User: The target is gas vesicle protein K.

Target sequence: MNIDIEQDNLKQGVLGLVLALVEIIRDLLKTQAVRRMENGSLNAEEVERLGKSLMEFDRVVEQIKEDNGVTEAVRSVRDSLDNLVEGVLGGDLHGR

Starting nanobody, numbered sequentially along the chain: QVQLVESGGGLVQAGGSLRLSCAASGFTFSIILMYWYRQAPGKEREWVAAITVRKDVTRYADSVKGRFTISRDNAKNTVYLQMNSLKPEDTAVYYCNVWGADSRNRFGEYWGQGTQVTVSA

Modelled complex:
């Protein structure tokens, strides 16, 4: 019985879940930024500042995934959660 | 295999005009938002103009309002930047930037290689 092996797997699983949720939140923020720009609630400068912050955030997330070998774990969690995300975002990005 | 190809840059005298194009191809994504950015030597990259694909809402940086016009051609998946009344301070590398989303609403962000615009006094 090896508790250290199970703890390491749990740490990678938690990291994979957290990063997957972070990516989903980032995508929701990008969606809201576009919607608010279209209806006038954000000006283009505000959308640009958010975009810069999210771009830097993306670089950091990718580095953490690479450094910890969790890129596939994040992808797997994202795939499992996609139906929920699709329900929240569906229609507004691809429709009128 | 997503590609963004900028063209239309060059050397022009102050007061002149150029039209930049950015053709997007290889997308399995829906394009949501298109930007033009520029970066002058020794300066940070700055946004210039943006257009949303769903409602064709356009936005401009204050430094280019009234002089630049962003537009797009839906059939060709191409965005344009018409630059009029060019000034030496408009000299920069101009970049196309595209936000796209797939059918599962996962965002991708893509950049072109840039096209040089030089405005001589």
């Amino acid at each position: 019985m090896n508790i250290d092996i199970e703890q390491d797997n749990l740490k990678q699983g938690v990291l994979g879940l957290v990063l997957a949720l972070v990516e989903i939140i980032r995508d929701l923020l990008k969606t809201q930024a576009v919607r608010r720009m279209e209806n006038g609630s954000l000006n283009a400068e505000e959308v640009e500042r958010l975009g810069k912050s999210l771009m830097e955030f993306d670089r950091v997330v990718e580095q953490i995934k690479e450094d910890n070998g969790v890129t596939e774990a994040v992808r797997s969690v994202r795939d499992s959660l996609d139906n929920l995300v699709e329900g929240v975002l569906g229609g507004d990005l691809h429709g009128r | 295999q997503v590609q963004l190809v900028e063209s239309g840059g060059g050397l022009v005298q102050a007061g002149g005009s150029l039209r930049l194009s950015c053709a997007a191809s290889g997308f399995t994504f829906s394009i949501i938002l298109m930007y033009w950015y520029r970066q002058a030597p020794g300066k940070e990259r700055e946004w210039v103009a943006a257009i949303t694909v769903r409602k064709d809402v356009t936005r401009y940086a204050d430094s280019v309002k009234g002089r630049f016009t962003i537009s797009r051609d839906n059939a060709k998946n191409t965005v344009y930047l018409q630059m009029n009344s060019l000034k030496p301070e408009d000299t920069a590398v101009y970049y196309c930037n595209v936000w796209g989303a797939d059918s599962r609403n996962r965002f991708g962000e893509y950049w072109g290689q840039g096209t040089q615009v030089t405005v001589s006094a």

Expert: All structures and binding changes here are computed predictions, not laboratory measurements.

User: Does Y35F in the binder's CDR1 help or hurt?

Expert: It helps predicted binding, and this mutant becomes the reference. Y35 only grazes target V47, and F35 has no stable contact, so the site itself offers little explanation. Elsewhere, the backbone of binder F107 gains a hydrogen bond to target D27.

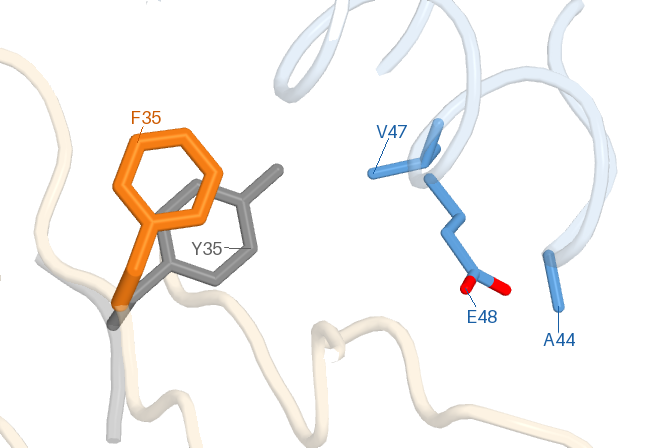
Y35F near target A44, V47 and E48, with the old side chain gray, the new one orange and target residues blue. Only one of the repeated predictions is pictured each time, with dashes for its possible hydrogen bonds; a bond that most other predictions lack is treated as absent in the text.

User: Which way do I32P and R104G shift affinity?

Expert: Sharply downward, the prediction says. In the reference, I32 of CDR1 rests on target V34, and R104 of CDR3 on target D82. The mutant has no reliable pose. Proline restricts a backbone and glycine loosens it, so either could disturb its loop.

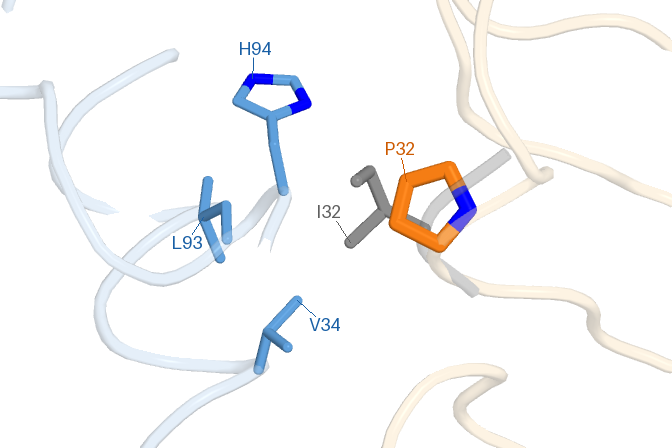
I32P laid onto the reference pose, near target V34, L93 and H94.

User: Is binding preserved, improved or reduced after W99F?

Expert: Predicted binding is greatly reduced. W99 in CDR3 lies against target K30, V34 and L54, and with phenylalanine the binder cannot be placed confidently. The smaller ring probably cannot span this helical patch.

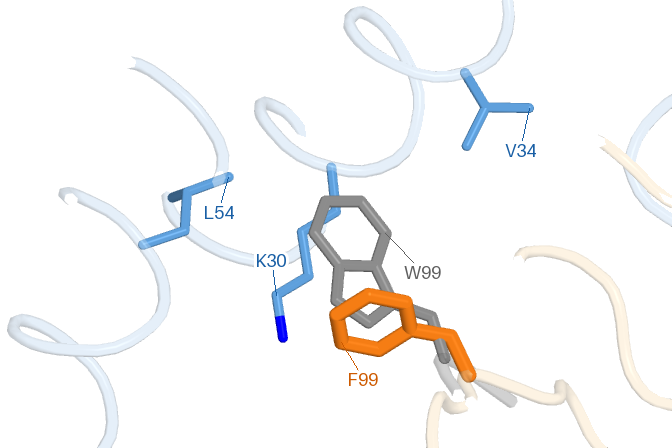
W99F laid onto the reference pose, near target K30, V34 and L54.

User: Do S30Y and R104Y make a better binder?

Expert: No, a much worse one by prediction. S30 in CDR1 only brushes target H94, while binder R104 lies against target D82. No convincing pose emerges. Added bulk at 30 or lost positive charge at 104 could be responsible.

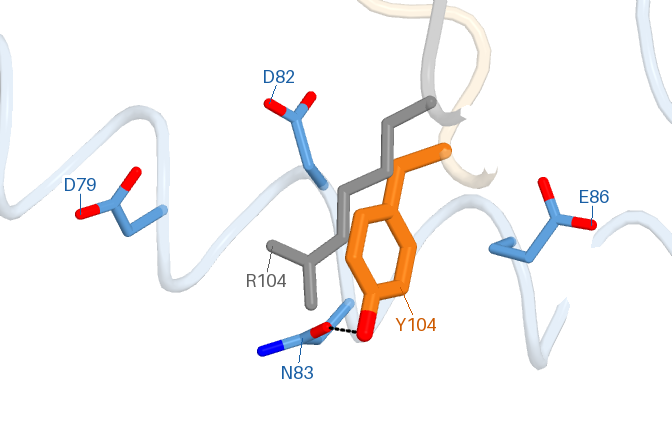
R104Y near target D79, D82, N83 and E86.

User: Where does the mutant with I32R and K55F stand against the reference?

Expert: Ahead in predicted binding, so both substitutions join F35 in the reference. R32 keeps the contact with target V34, and F55 in CDR2 lies on target E38 as the lysine did. Binder R54 gains contact with target E38, R59 reaches target N43, and R104 forms a salt bridge with target E86, although L33 leaves target M37. The benefit may come from these surrounding adjustments, and neither substitution can be credited alone.

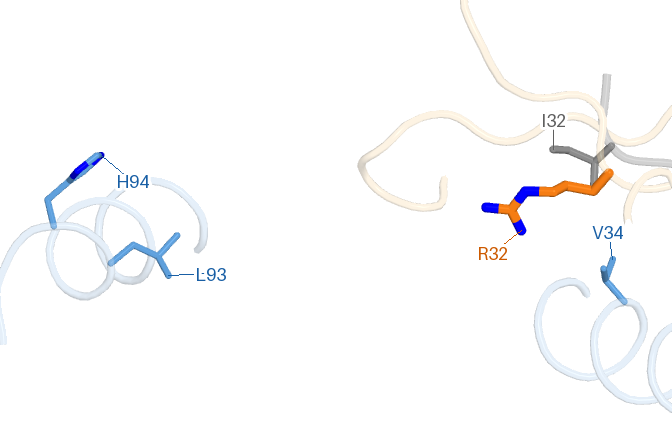
I32R near target V34, L93 and H94.

User: What is the predicted consequence of R32M with T58F?

Expert: Decline, and a large one. Binder R32 sits on target V34, while T58 in CDR2 hardly reaches target M37. The mutant's placement is uncertain, so contacts cannot distinguish the lost charge from the added ring as the cause.

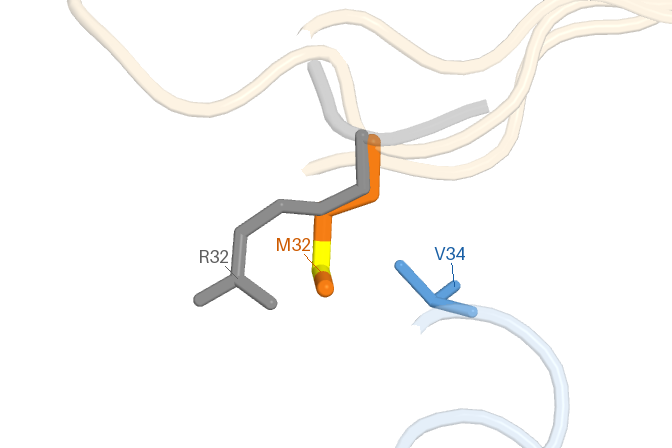
R32M laid onto the reference pose, beside target V34.

User: Does R106Y help or hurt?

Expert: It hurts predicted binding badly. R106 in CDR3 forms salt bridges with target D79 and D82 and a hydrogen bond to the backbone of target R78, despite that residue's like charge. Tyrosine merely rests against R78. Binder R104 also loses its bridge to target E86, N105 its hydrogen bond to target T31, and W99 its contact with target A33. Pairing with the aspartates appears to outweigh any repulsion from R78.

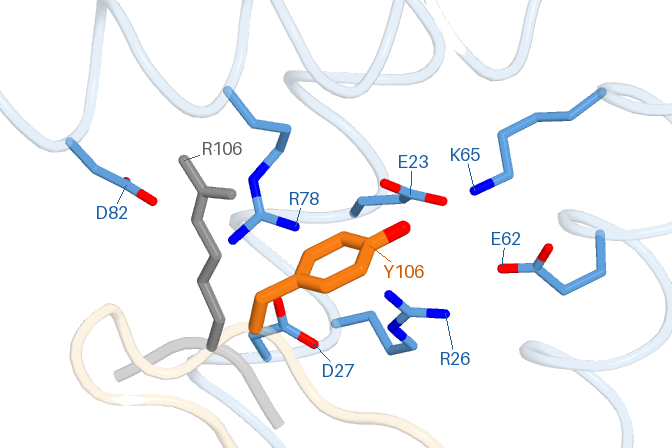
R106Y with target residues including D27, R78 and D82.

User: In which direction do N105V and R106Q move affinity?

Expert: Downward, with a steep drop expected. Valine cannot make the hydrogen bond from N105 to target T31, and only skims target D27 and D82. Q106 hydrogen-bonds to D82 but, being neutral, loses the salt bridges. Binder R104 again parts from target E86. This fits a need for positive charge at 106, though N105V may contribute.

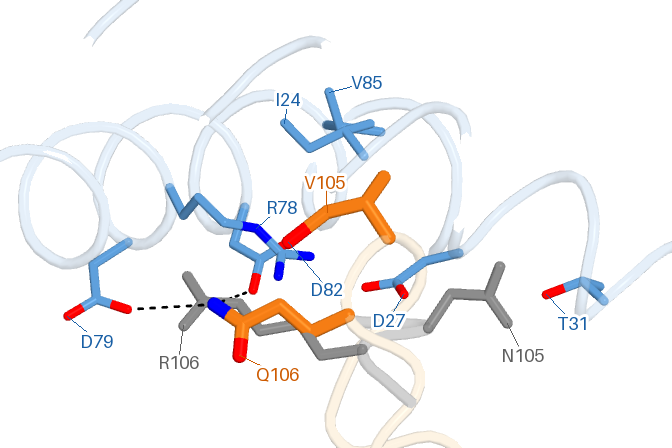
N105V and R106Q near target D27, T31, R78, D79 and D82.

User: Following R32I and W99F, is binding preserved, improved or reduced?

Expert: Heavily reduced, according to the prediction. I32 touches target V34 as R32 did. F99 keeps target K30 but trades A33, V34 and L54 for D27 and T31. The pose shifts: binder F35 and Y37 meet target G51, while R54 leaves target E38 and R59 leaves target M37 and G40. Since W99F was damaging alone, it is the likelier cause.

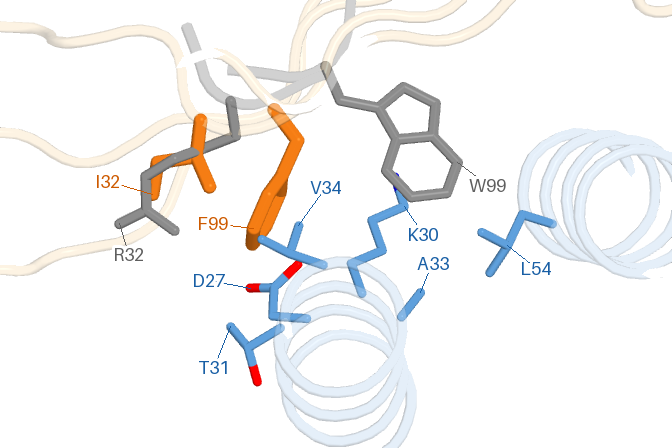
W99F and R32I near target D27, K30, T31, V34 and L54.

User: Is the nanobody a better binder with F107W and E109V?

Expert: Yes, it is predicted to be far better, and both CDR3 substitutions enter the reference. Like F107, W107 lies across target D27, K30, T31 and V34. It hydrogen-bonds to the D27 backbone and adds a hydrogen bond to T31. E109 sat near the like charge of target D58, whereas V109 makes a nonpolar contact with target M55. Binder R32 also gains a salt bridge to target E38. Added hydrogen bonding and relief of repulsion may both contribute.

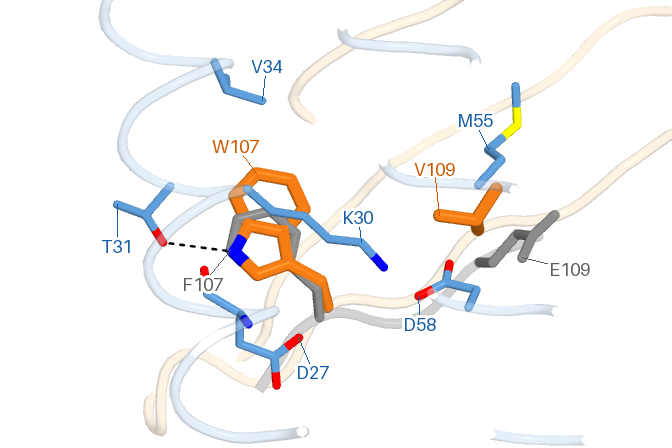
F107W and E109V near target D27, K30, T31, V34, M55 and D58.

User: How does W99L with R104Y compare with the reference?

Expert: It falls far behind in modelled binding. W99 now spans target K30, G51, L54 and M55, while leucine finds no lasting contact. Y104 gives up the salt bridge to target D82, though it still touches that residue, reaches H94 and hydrogen-bonds to E86. Binder V109 also loses target M55. The new contacts apparently cannot offset the losses.

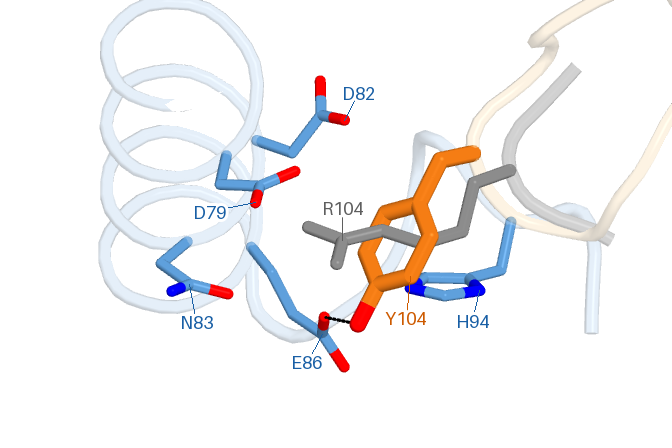
R104Y near target D79, D82, N83, E86 and H94.

User: What word describes the predicted effect of R54K with N97Y?

Expert: Decline. K54 in CDR2 keeps arginine's contact with target E38. In CDR3, Y97 settles on target M55, which N97 scarcely reached, but binder W99 and V109 both lose M55, and W99 also leaves target G51. The tyrosine may displace better-placed neighbours, although R54K could share the blame.

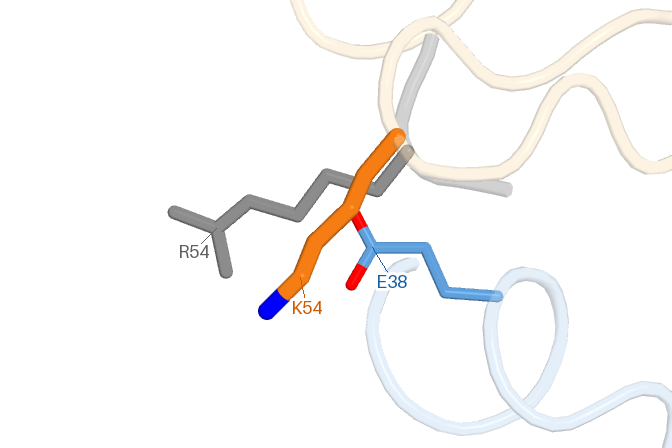
R54K beside target E38.

User: Do T52V and R59L, both in CDR2, help or hurt?

Expert: They hurt predicted binding severely, leaving no trustworthy pose. T52 nestles against target M37 and E38. R59 hydrogen-bonds to the backbone of target loop residues G40 and L42 and lies along N43, A44 and V47. A leucine side chain cannot make those bonds, a plausible cause, but the loss of threonine's hydroxyl may matter too.

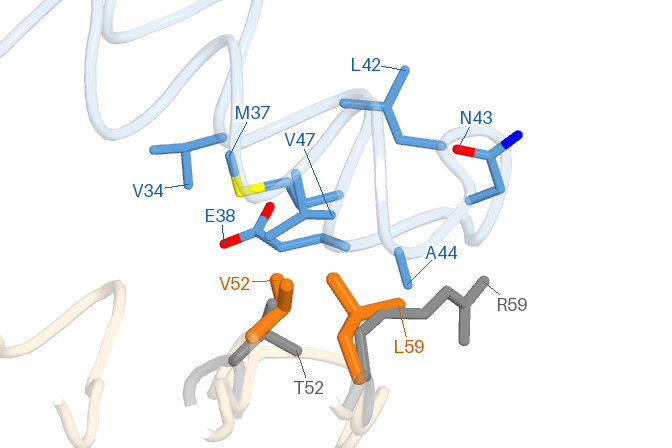
R59L and T52V laid onto the reference pose, near target M37, E38, L42, N43, A44 and V47.

User: Which way does affinity go with N105G and V109D?

Expert: It is expected to fall a long way. G105 loses the hydrogen bond to target T31. D109 gives up the contact with target M55 and puts a negative charge back beside target D58, probably restoring the repulsion suspected for E109.

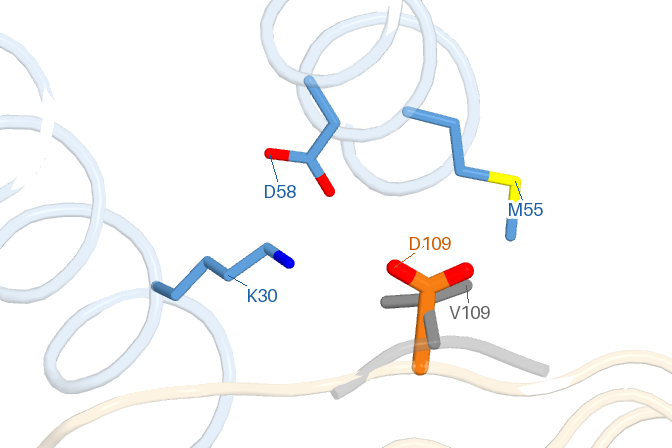
V109D near target K30, M55 and D58.

User: Do R54Y and V109K preserve, improve or reduce binding?

Expert: They greatly reduce computed binding. In the reference, binder R54 touches target E38 and V109 touches target M55. Lysine might seem a good partner for nearby target D58, but the mutant has no dependable pose, so contacts cannot explain the result.

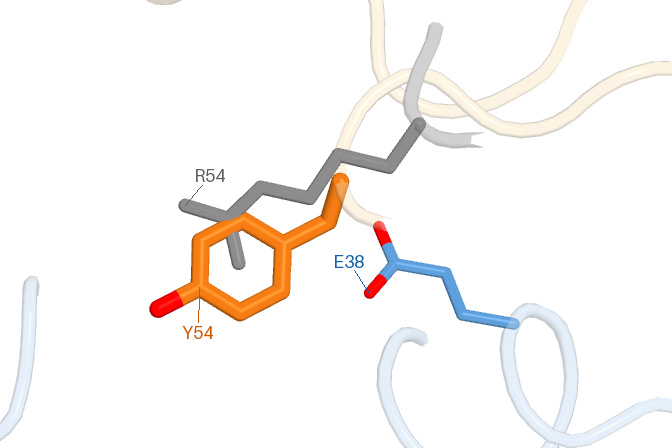
R54Y beside target E38.

User: Do R32H and W99Y make this a better binder?

Expert: No, it is predicted to be much worse. H32 stays on target V34 but loses the salt bridge to E38. Y99 retains only target K30, giving up G51, L54 and M55, and binder V109 also leaves M55. A mostly neutral histidine and a smaller ring at 99 could each weaken the interface.

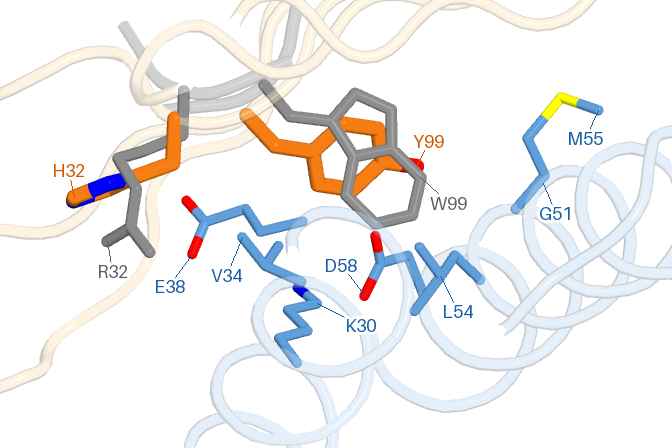
W99Y and R32H near target K30, V34, E38, G51, L54 and M55.

User: Which design is best overall?

Expert: The one carrying Y35F, I32R, K55F, F107W and E109V. It has a confidently modelled interface and is predicted to bind far better than the starting nanobody.

Its sequence: QVQLVESGGGLVQAGGSLRLSCAASGFTFSIRLMFWYRQAPGKEREWVAAITVRFDVTRYADSVKGRFTISRDNAKNTVYLQMNSLKPEDTAVYYCNVWGADSRNRWGVYWGQGTQVTVSA

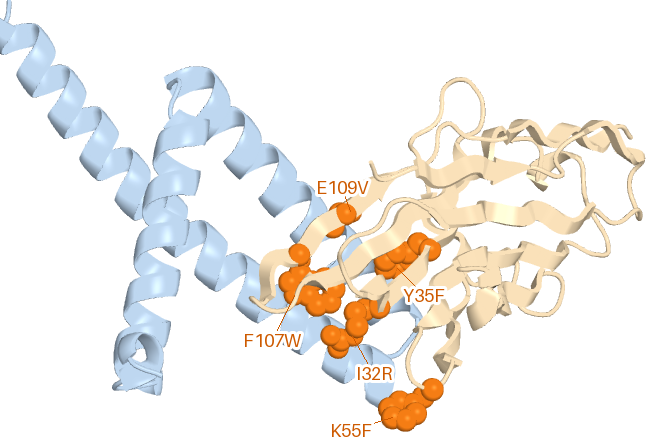
The final complex, with the target pale blue, the binder pale orange and side chains that differ from the start as orange spheres.

User: What does this target want from a binder?

Expert: The predictions favor large aromatic residues against its helices and arginines at its acidic patches. Single substitutions give the clearest support to binder W99, across target K30, G51, L54 and M55, and R106, paired with target D79 and D82. They also favor phenylalanine over tyrosine at binder position 35, without a direct contact to explain it.

Paired substitutions suggest keeping binder W107 and N105 for hydrogen bonds to target T31, and nonpolar V109 against target M55. They also support arginines at binder positions 32 and 54 by target E38, at 104 by target D82, and at 59 along the target's G40 and L42 backbone, with binder T52 and F55 retained beside E38.

The predictions argue against a smaller side chain at 99 or a neutral one at 106 and, less certainly, against charge at 109 or bulk at 97 that competes for target M55.